# Fitting a minibinder to a Rhizobacter BLUF domain

The surface to be covered lies on a BLUF domain-containing protein from Rhizobacter sp., where a helix runs beside a strand and a loop joins the two. Like most protein surfaces, it mixes nonpolar side chains with polar and charged ones.

Target sequence: MSATDLVSCVLWVSWLAPETSLSVVKDIWQTSRQRNATLGLTGAVIFDGERFCELLEGPVLDISAVYRDVEADARHTGLRVLHISTGGAPRRQKQWCSGYCDASALDIFFDEAGLQGDAAASAFFELLPRCDLSP

Starting binder, a helical design of 85 residues: MSRRRRLRRELRLLREEREYIRALLESGDYDLEDLIATAILFFPDVSPEEIEEKFSSATSPEDIAEVVEEIYEEARRRRRRRSRR

Co-folded model of the target and the binder:
Amino acid sequence: MSATDLVSCVLWVSWLAPETSLSVVKDIWQTSRQRNATLGLTGAVIFDGERFCELLEGPVLDISAVYRDVEADARHTGLRVLHISTGGAPRRQKQWCSGYCDASALDIFFDEAGLQGDAAASAFFELLPRCDLSP
Amino acid sequence: MSRRRRLRRELRLLREEREYIRALLESGDYDLEDLIATAILFFPDVSPEEIEEKFSSATSPEDIAEVVEEIYEEARRRRRRRSRR
């Protein structure tokens, strides 16, 4: 495994903007899927009907570009980073996937005294098998 | 959204991102490489090379806090300058 296989990892949360149709989520994800594939970024996003939780893996500069696009996108609000790590670990996802989860599954990431750091990343990866991810 | 309104939103978000780093520093639960990656993520107006250079001589928590402030202020100044063009 070469050094180029080791990646940075960023986990963040946000809300679907008020008065935004749920059908917009598929449009957001189609755009995101294409952009992330072009940049070679992997990871996943989970939506519970109101809230997003997303993890990206890859070079930090490419993740930064995506984070800025998300920050500028009026279809999201309340963007907050839960975890950042430098490229010390292999990728855990083979591609960027999207999925839905039950209404309460993301509460742990949105609690005011909620998860941050390595614990948040671990909880996110433990959640993924229950979310029917789609590439 | 107007250019002025977009700038105000962007500056507000920069402040929130600085506060994230400040909270991380106050907790004491960090390593320098992760702070550098965080600054690179949050402050694209300042190049990765400049960010790394500013942290290269920081040894104490107080030094690190000062570097974060310098990067934030420079990012803010560059963002304002870019928006006027």

The target's helix presents V60, L61, I63, S64, Y67, R68 and E71, and the neighbouring stretch of strand runs from V81 to T86. All structures and binding outcomes here are computed predictions, and none has been measured in an assay.

Each step makes one mutation in the incumbent, the best binder so far, and is judged against it. The starting design has no reliably predicted position on the target.

## Step 1: F42D

Relative to the incumbent, F42D reduces predicted binding. An aromatic ring in the binder's second helix gives way to a short, negatively charged side chain. Losing nonpolar surface may be the cost, but neither design is placed reliably enough for contacts to tell. F42 stays.

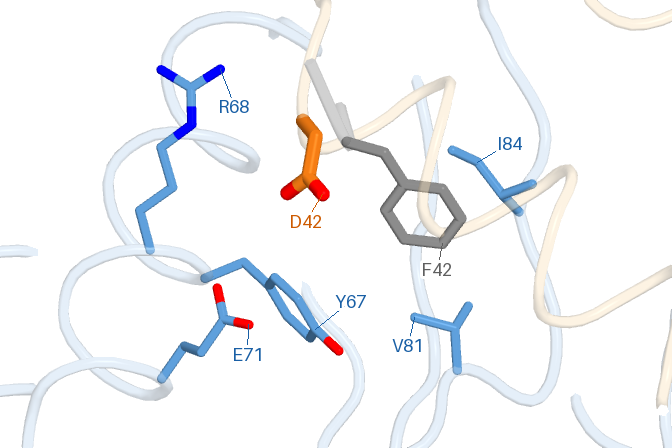
F42D near target Y67, R68, E71, V81 and I84, with the old side chain gray, the new one orange and target residues blue. These views use one predicted model apiece and draw its polar contacts as dashes; the description keeps to bonds found in a majority of the models.

## Step 2: E17V

It would seem that E17V leaves predicted affinity lower. Valine removes a charge from the binder's first helix and generally suits helices less well than glutamate. With no dependable complex before or after, the cause remains open, and E17 is kept.

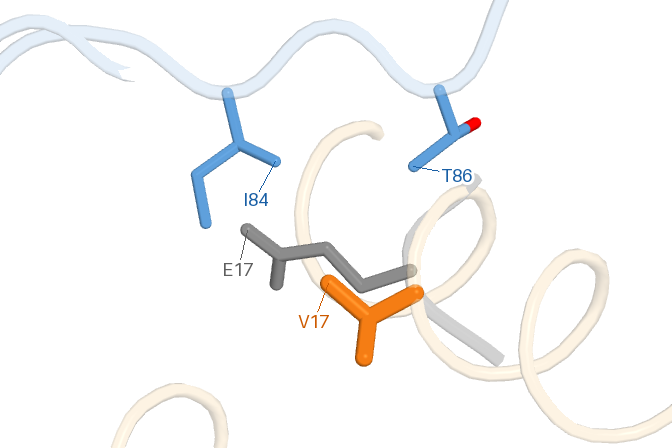
E17V near target I84 and T86, with the old binder laid onto the new pose.

## Step 3: F42R

Should F42R be adopted, the target is expected to be held more weakly. A long, positive side chain fails to stand in for the ring, as the short, negative one did, so the sign of the charge is probably not the issue. The placement is still uncertain, and the mutation is dropped.

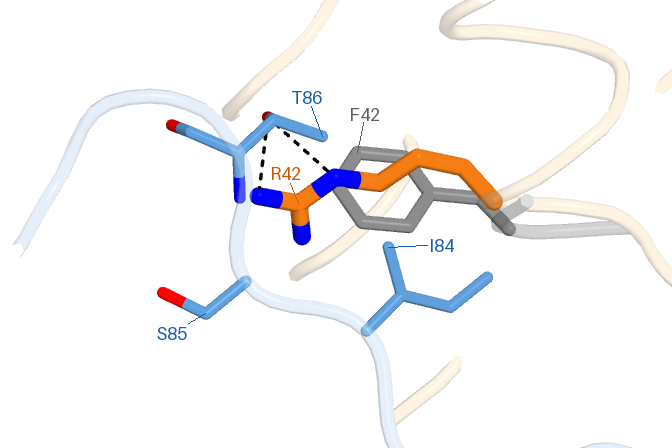
F42R near target I84, S85 and T86, with the old binder laid onto the new pose.

## Step 4: F43E

F43E is a predicted loss for binding. It puts an acid in place of the phenylalanine in the loop just after the binder's second helix. No trustworthy contacts are available to explain the result. F43 remains.

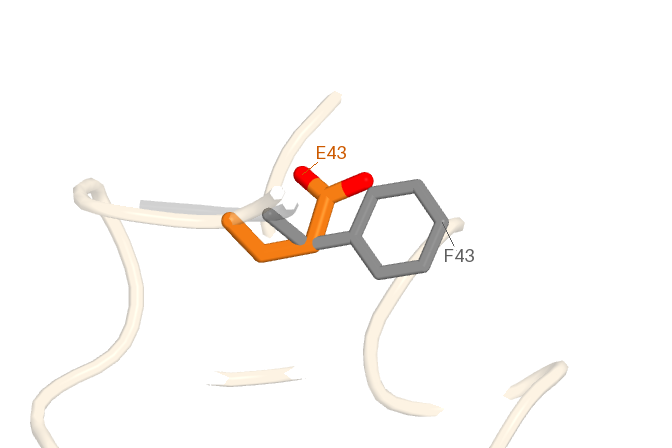
F43E, with no target residue close enough to be drawn.

## Step 5: F42P

What F42P does to modelled binding is reduce it. Proline removes both the aromatic ring and a backbone amide hydrogen, and may disturb the end of the helix. The complex remains ill defined, so these effects cannot be separated. The starting design stands.

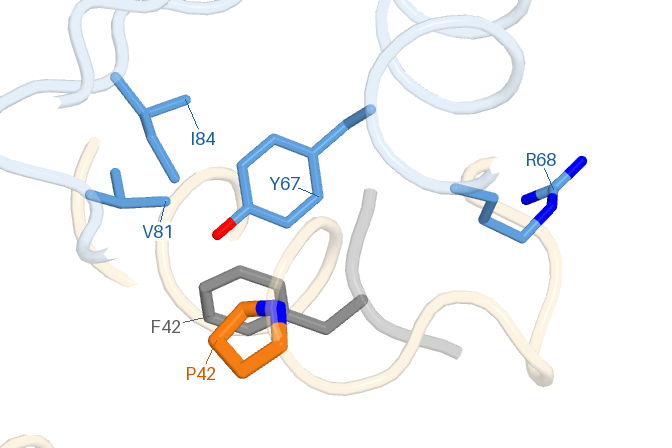
F42P near target Y67, R68, V81 and I84.

## Step 6: L41W

Computed affinity comes out lower with L41W. Tryptophan keeps this position in the second helix hydrophobic while making it much bulkier. The extra surface does not settle the binder onto the target, and the mutation is discarded.

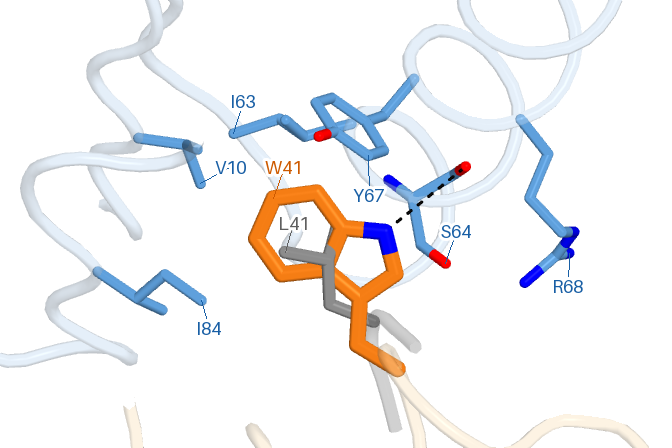
L41W among target V10, I63, S64, Y67, R68 and I84.

## Step 7: L41I

With L41I adopted, the target is predicted to be held far more tightly. Where the leucine design had no clear seat, the binder now takes a well-defined one. Its I41 rests against V60, I63, S64 and Y67 of the target's helix and I84 of the strand, bridging the two elements.

Leucine and isoleucine are isomers, so the likely difference is shape: branching nearer the backbone seems to suit this hollow. L41I becomes the incumbent.

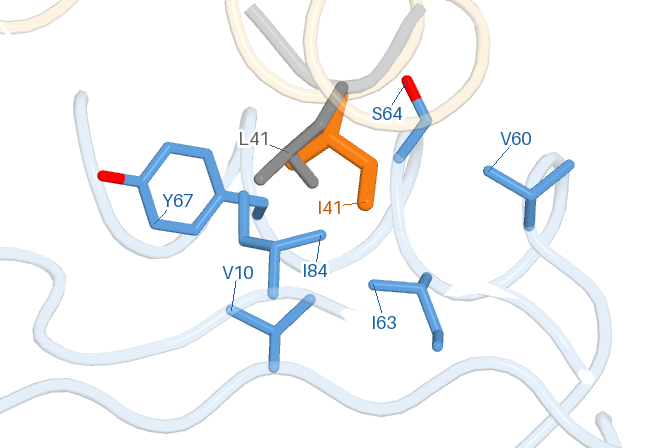
L41I among target V10, V60, I63, S64, Y67 and I84.

## Step 8: F42W

F42W is a large loss for predicted binding. In the incumbent, binder F42 lies against target Y67, V81 and I84, extending the nonpolar patch begun by its neighbour. With tryptophan the binder can no longer be placed reliably, which suggests that the double ring does not fit there. F42 is retained.

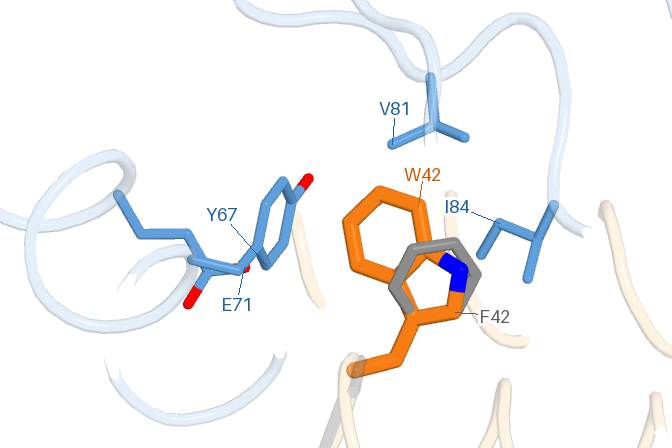
F42W near target Y67, E71, V81 and I84, with the variant laid onto the earlier design's pose.

## Step 9: T38S

Set against the incumbent, T38S improves predicted binding. Binder T38, in the second helix, presses on target I84, whereas serine, one methyl group smaller, only grazes it. Hydrogen bonds from binder E17 to target Y67 and from binder D34 to target T86 also disappear, although D34 is still bonded to that residue's backbone.

Lost contacts do not themselves explain a gain. One possibility is that the smaller residue relieves crowding against the strand. T38S is carried forward with L41I.

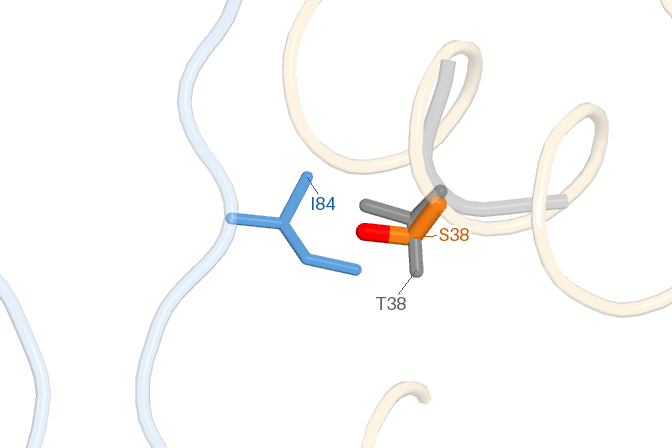
T38S beside target I84.

## Step 10: S38Y

It would seem that S38Y leaves modelled affinity far lower. Serine just brushes target I84, and with tyrosine the binder loses its defined position. The ordering of serine, threonine and tyrosine fits the idea that there is little room between binder and strand here. S38 stays.

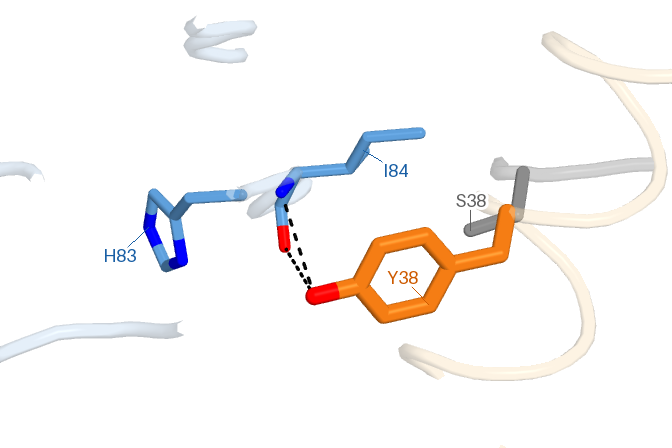
S38Y beside target H83 and I84.

## Step 11: I41E

Were I41E adopted, the predicted hold on the target would be far weaker. Isoleucine fills the space among target V60, I63, S64, Y67 and I84, while glutamate yields no dependable complex. Burying a carboxylate there would presumably strip it of water without offering a countercharge. I41 is kept.

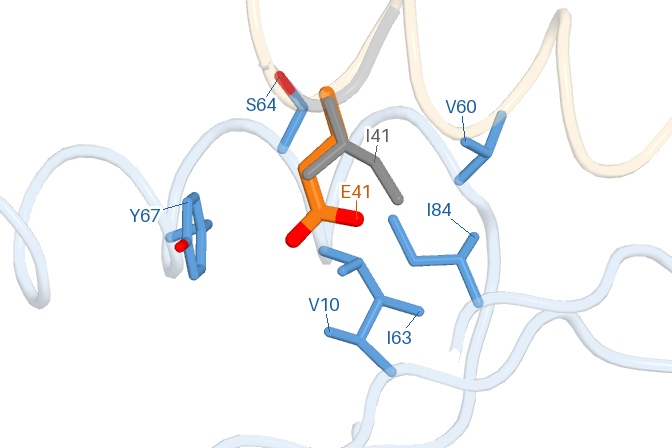
I41E among target V10, V60, I63, S64, Y67 and I84, with the variant laid onto the earlier design's pose.

## Step 12: P48E

P48E is a loss for computed binding. Proline in the binder's third helix leans on target L61. Glutamate does too, and the hydrogen bond from binder E17 to target Y67 returns, so the contacts offer no clear reason for the decline. Proline's compact, nonpolar ring may be the better partner for leucine, and it stays.

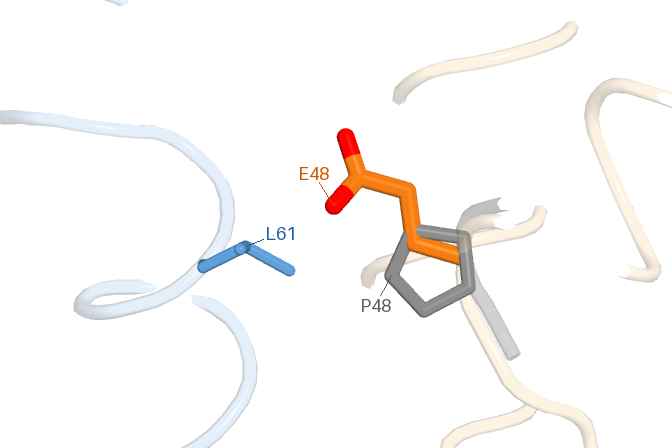
P48E beside target L61.

## Step 13: R9E

The effect of R9E on predicted binding is to reduce it greatly. R9, in the binder's first helix, forms a hydrogen bond with the backbone of target E71, whereas glutamate bonds to the backbone of target G78. Binder R12 now bonds to the backbone of target L79, binder L13 rests on that leucine, and binder E17 bonds to target Y67.

Meanwhile binder Y20, D34 and I40 lose their packing against target V81, S85 and V60, respectively. The charge reversal appears to shift the binder toward the target's loop at the expense of more valuable contacts. R9 is retained.

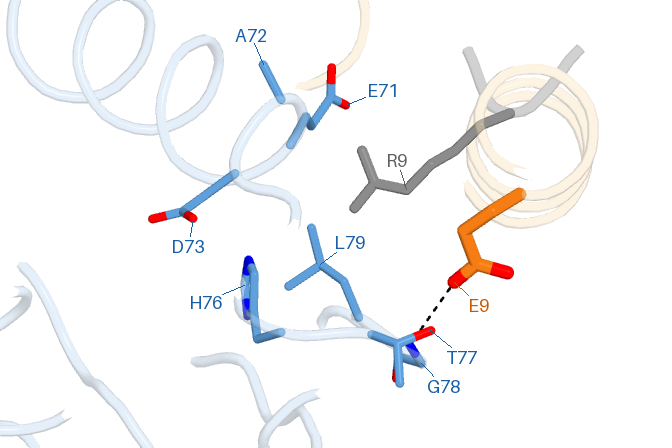
R9E near target E71, A72, D73, H76, T77, G78 and L79.

## Step 14: A37K

A37K appears to leave computed affinity much lower. Alanine in the binder's second helix sits directly against target T86, and the lysine variant finds no settled arrangement. A space suited to a methyl group probably cannot take a long, charged chain. A37 stays.

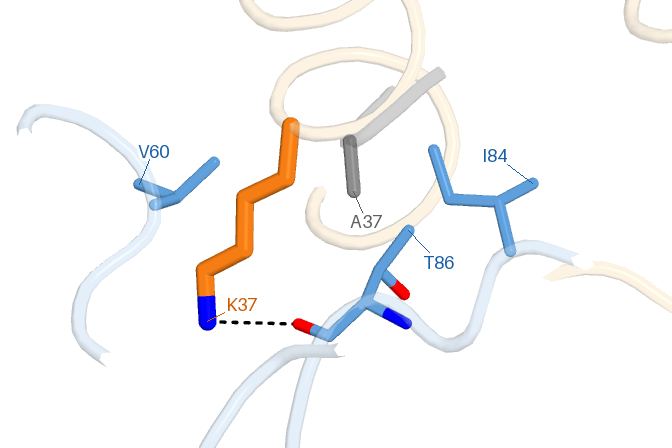
A37K near target V60, I84 and T86.

## Step 15: D34S

Should D34S be adopted, the target is expected to be held far more weakly. D34, in the binder's second helix, lies against target S85 and forms a hydrogen bond with the backbone of T86. Serine makes only glancing contact with T86, apparently lacking the reach or charge to fasten this end of the helix.

Elsewhere, binder E17 bonds to target Y67 and binder I41 reaches target V10, while binder R82 approaches the similarly charged target R68. The added contacts evidently do not compensate, and D34 is kept.

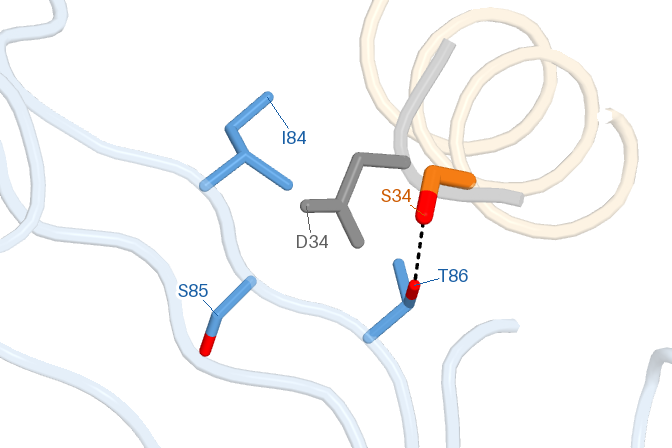
D34S beside target I84, S85 and T86.

## Step 16: S56L

S56L is a predicted gain for binding. Neither serine nor leucine at this position in the third helix keeps any lasting contact with the target. The changes lie elsewhere: binder E52 gains a hydrogen bond to the backbone of target A3, and binder R82 moves near target R68, a potentially repulsive pairing.

The benefit is presumably indirect. Leucine favors helices more than serine does and may steady this part of the binder. S56L joins L41I and T38S in the incumbent.

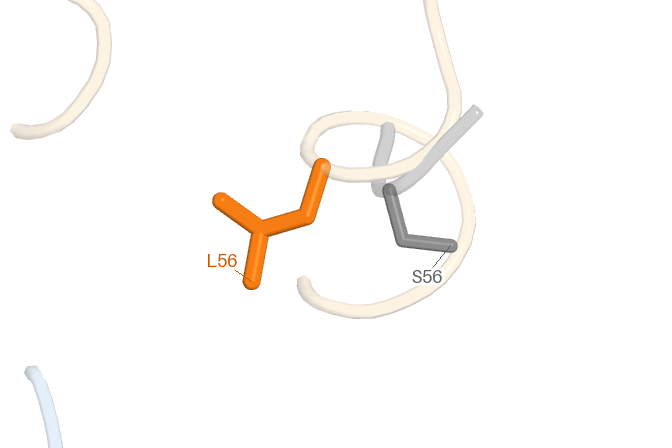
S56L, with no target residue near enough to be shown.

## Step 17: F42Y

Compared with the incumbent, F42Y sharply reduces modelled binding. Phenylalanine nestles against target Y67, V81 and I84, and a single added hydroxyl leaves the binder without a reliable placement. The tip of the ring may have neither room nor a partner for a polar group. F42 remains.

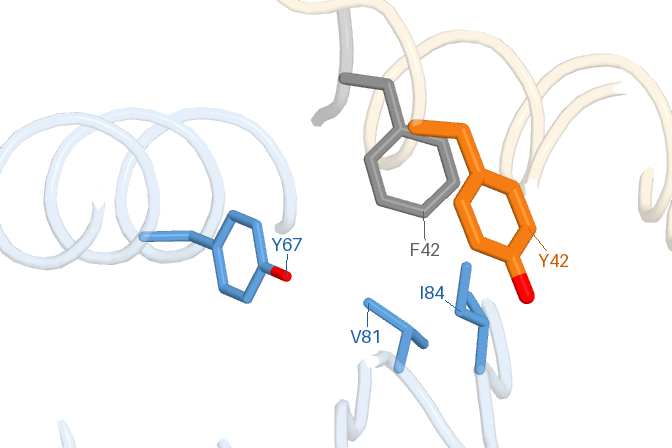
F42Y near target Y67, V81 and I84.

## Step 18: D34S in the presence of S56L

It would seem that D34S leaves predicted affinity far lower in this background too. The incumbent's aspartate still meets target S85 and the backbone of T86, and this time serine gives no well-defined complex at all. The repetition supports reading D34 as an anchor, and it is retained.

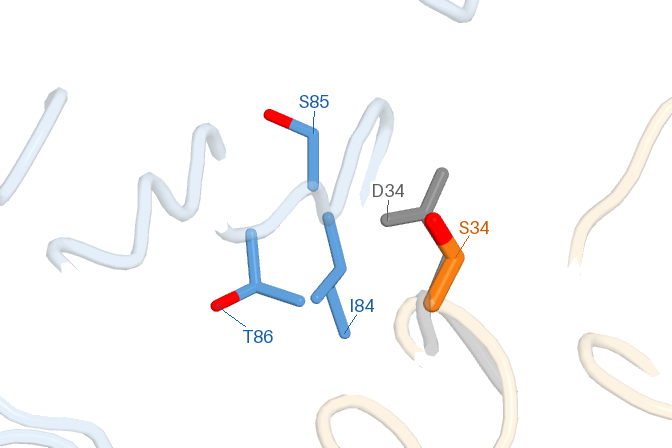
D34S beside target I84, S85 and T86, with the variant laid onto the earlier design's pose.

## Step 19: Y20R

With Y20R in place, the target is predicted to be held much more weakly. Y20, in the binder's first helix, covers target V81 and I84 and forms a hydrogen bond with the backbone of I84. The arginine variant has no secure position. Arginine can donate hydrogen bonds, but it is flexible and charged, and probably cannot replace a ring on this nonpolar surface. Y20 stays.

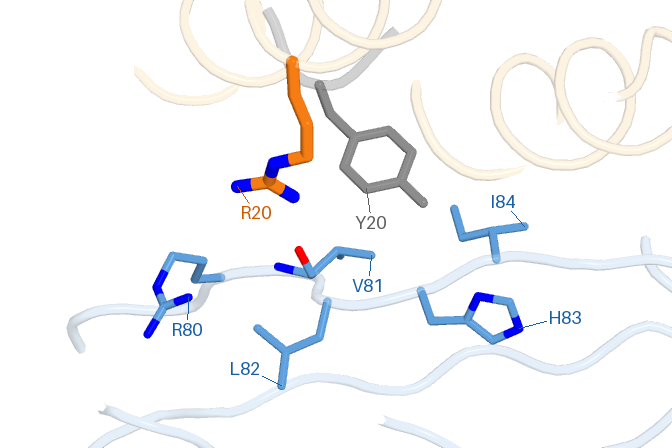
Y20R near target R80, V81, L82, H83 and I84, with the variant laid onto the earlier design's pose.

## The design carrying T38S, L41I and S56L

The best design overall is the one from step 16. It is predicted to bind far better than the start, with a confidently modelled interface, and L41I makes the largest advance among its mutations.

Final sequence: MSRRRRLRRELRLLREEREYIRALLESGDYDLEDLIASAIIFFPDVSPEEIEEKFLSATSPEDIAEVVEEIYEEARRRRRRRSRR

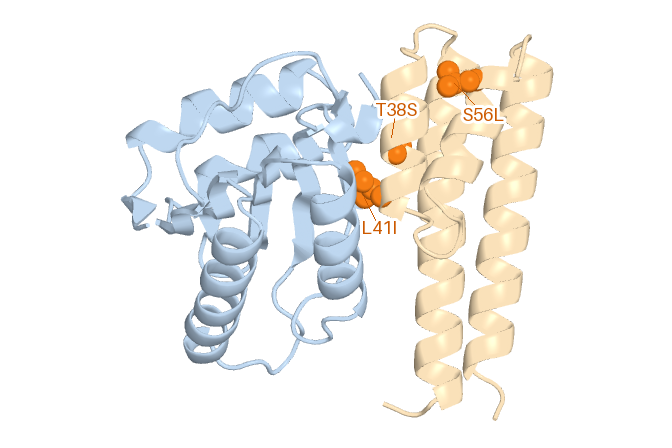
The whole final complex, with the target pale blue, the binder pale orange and the side chains that differ from the start as orange spheres.

## What this target wants from a binder

The predictions favor a closely fitted nonpolar core between the target's helix and strand. Binder position 41 does best with isoleucine, set against target V60, I63, Y67 and I84. Position 42 does best with phenylalanine, against target Y67, V81 and I84. Shape appears to matter as well as hydrophobicity, since even leucine at 41 or tyrosine at 42 fares far worse. Beside this core, small binder residues are favored: alanine at 37 and serine at 38.

Around the core, the predictions favor side chains that form hydrogen bonds with the target's backbone: binder R9 with target E71, binder Y20 with target I84, and binder D34 with target T86. Farther out on the binder, proline is preferred to glutamate at 48, and leucine to serine at 56, although the latter position makes no steady contact.

The changes to avoid, by these predictions, are charges or larger rings in the core, bulky residues at 37 and 38, and replacements that give up the backbone anchors. An added contact is no guarantee of progress: the hydrogen bond from binder E17 to target Y67 appears in several weaker variants and is absent from the best design.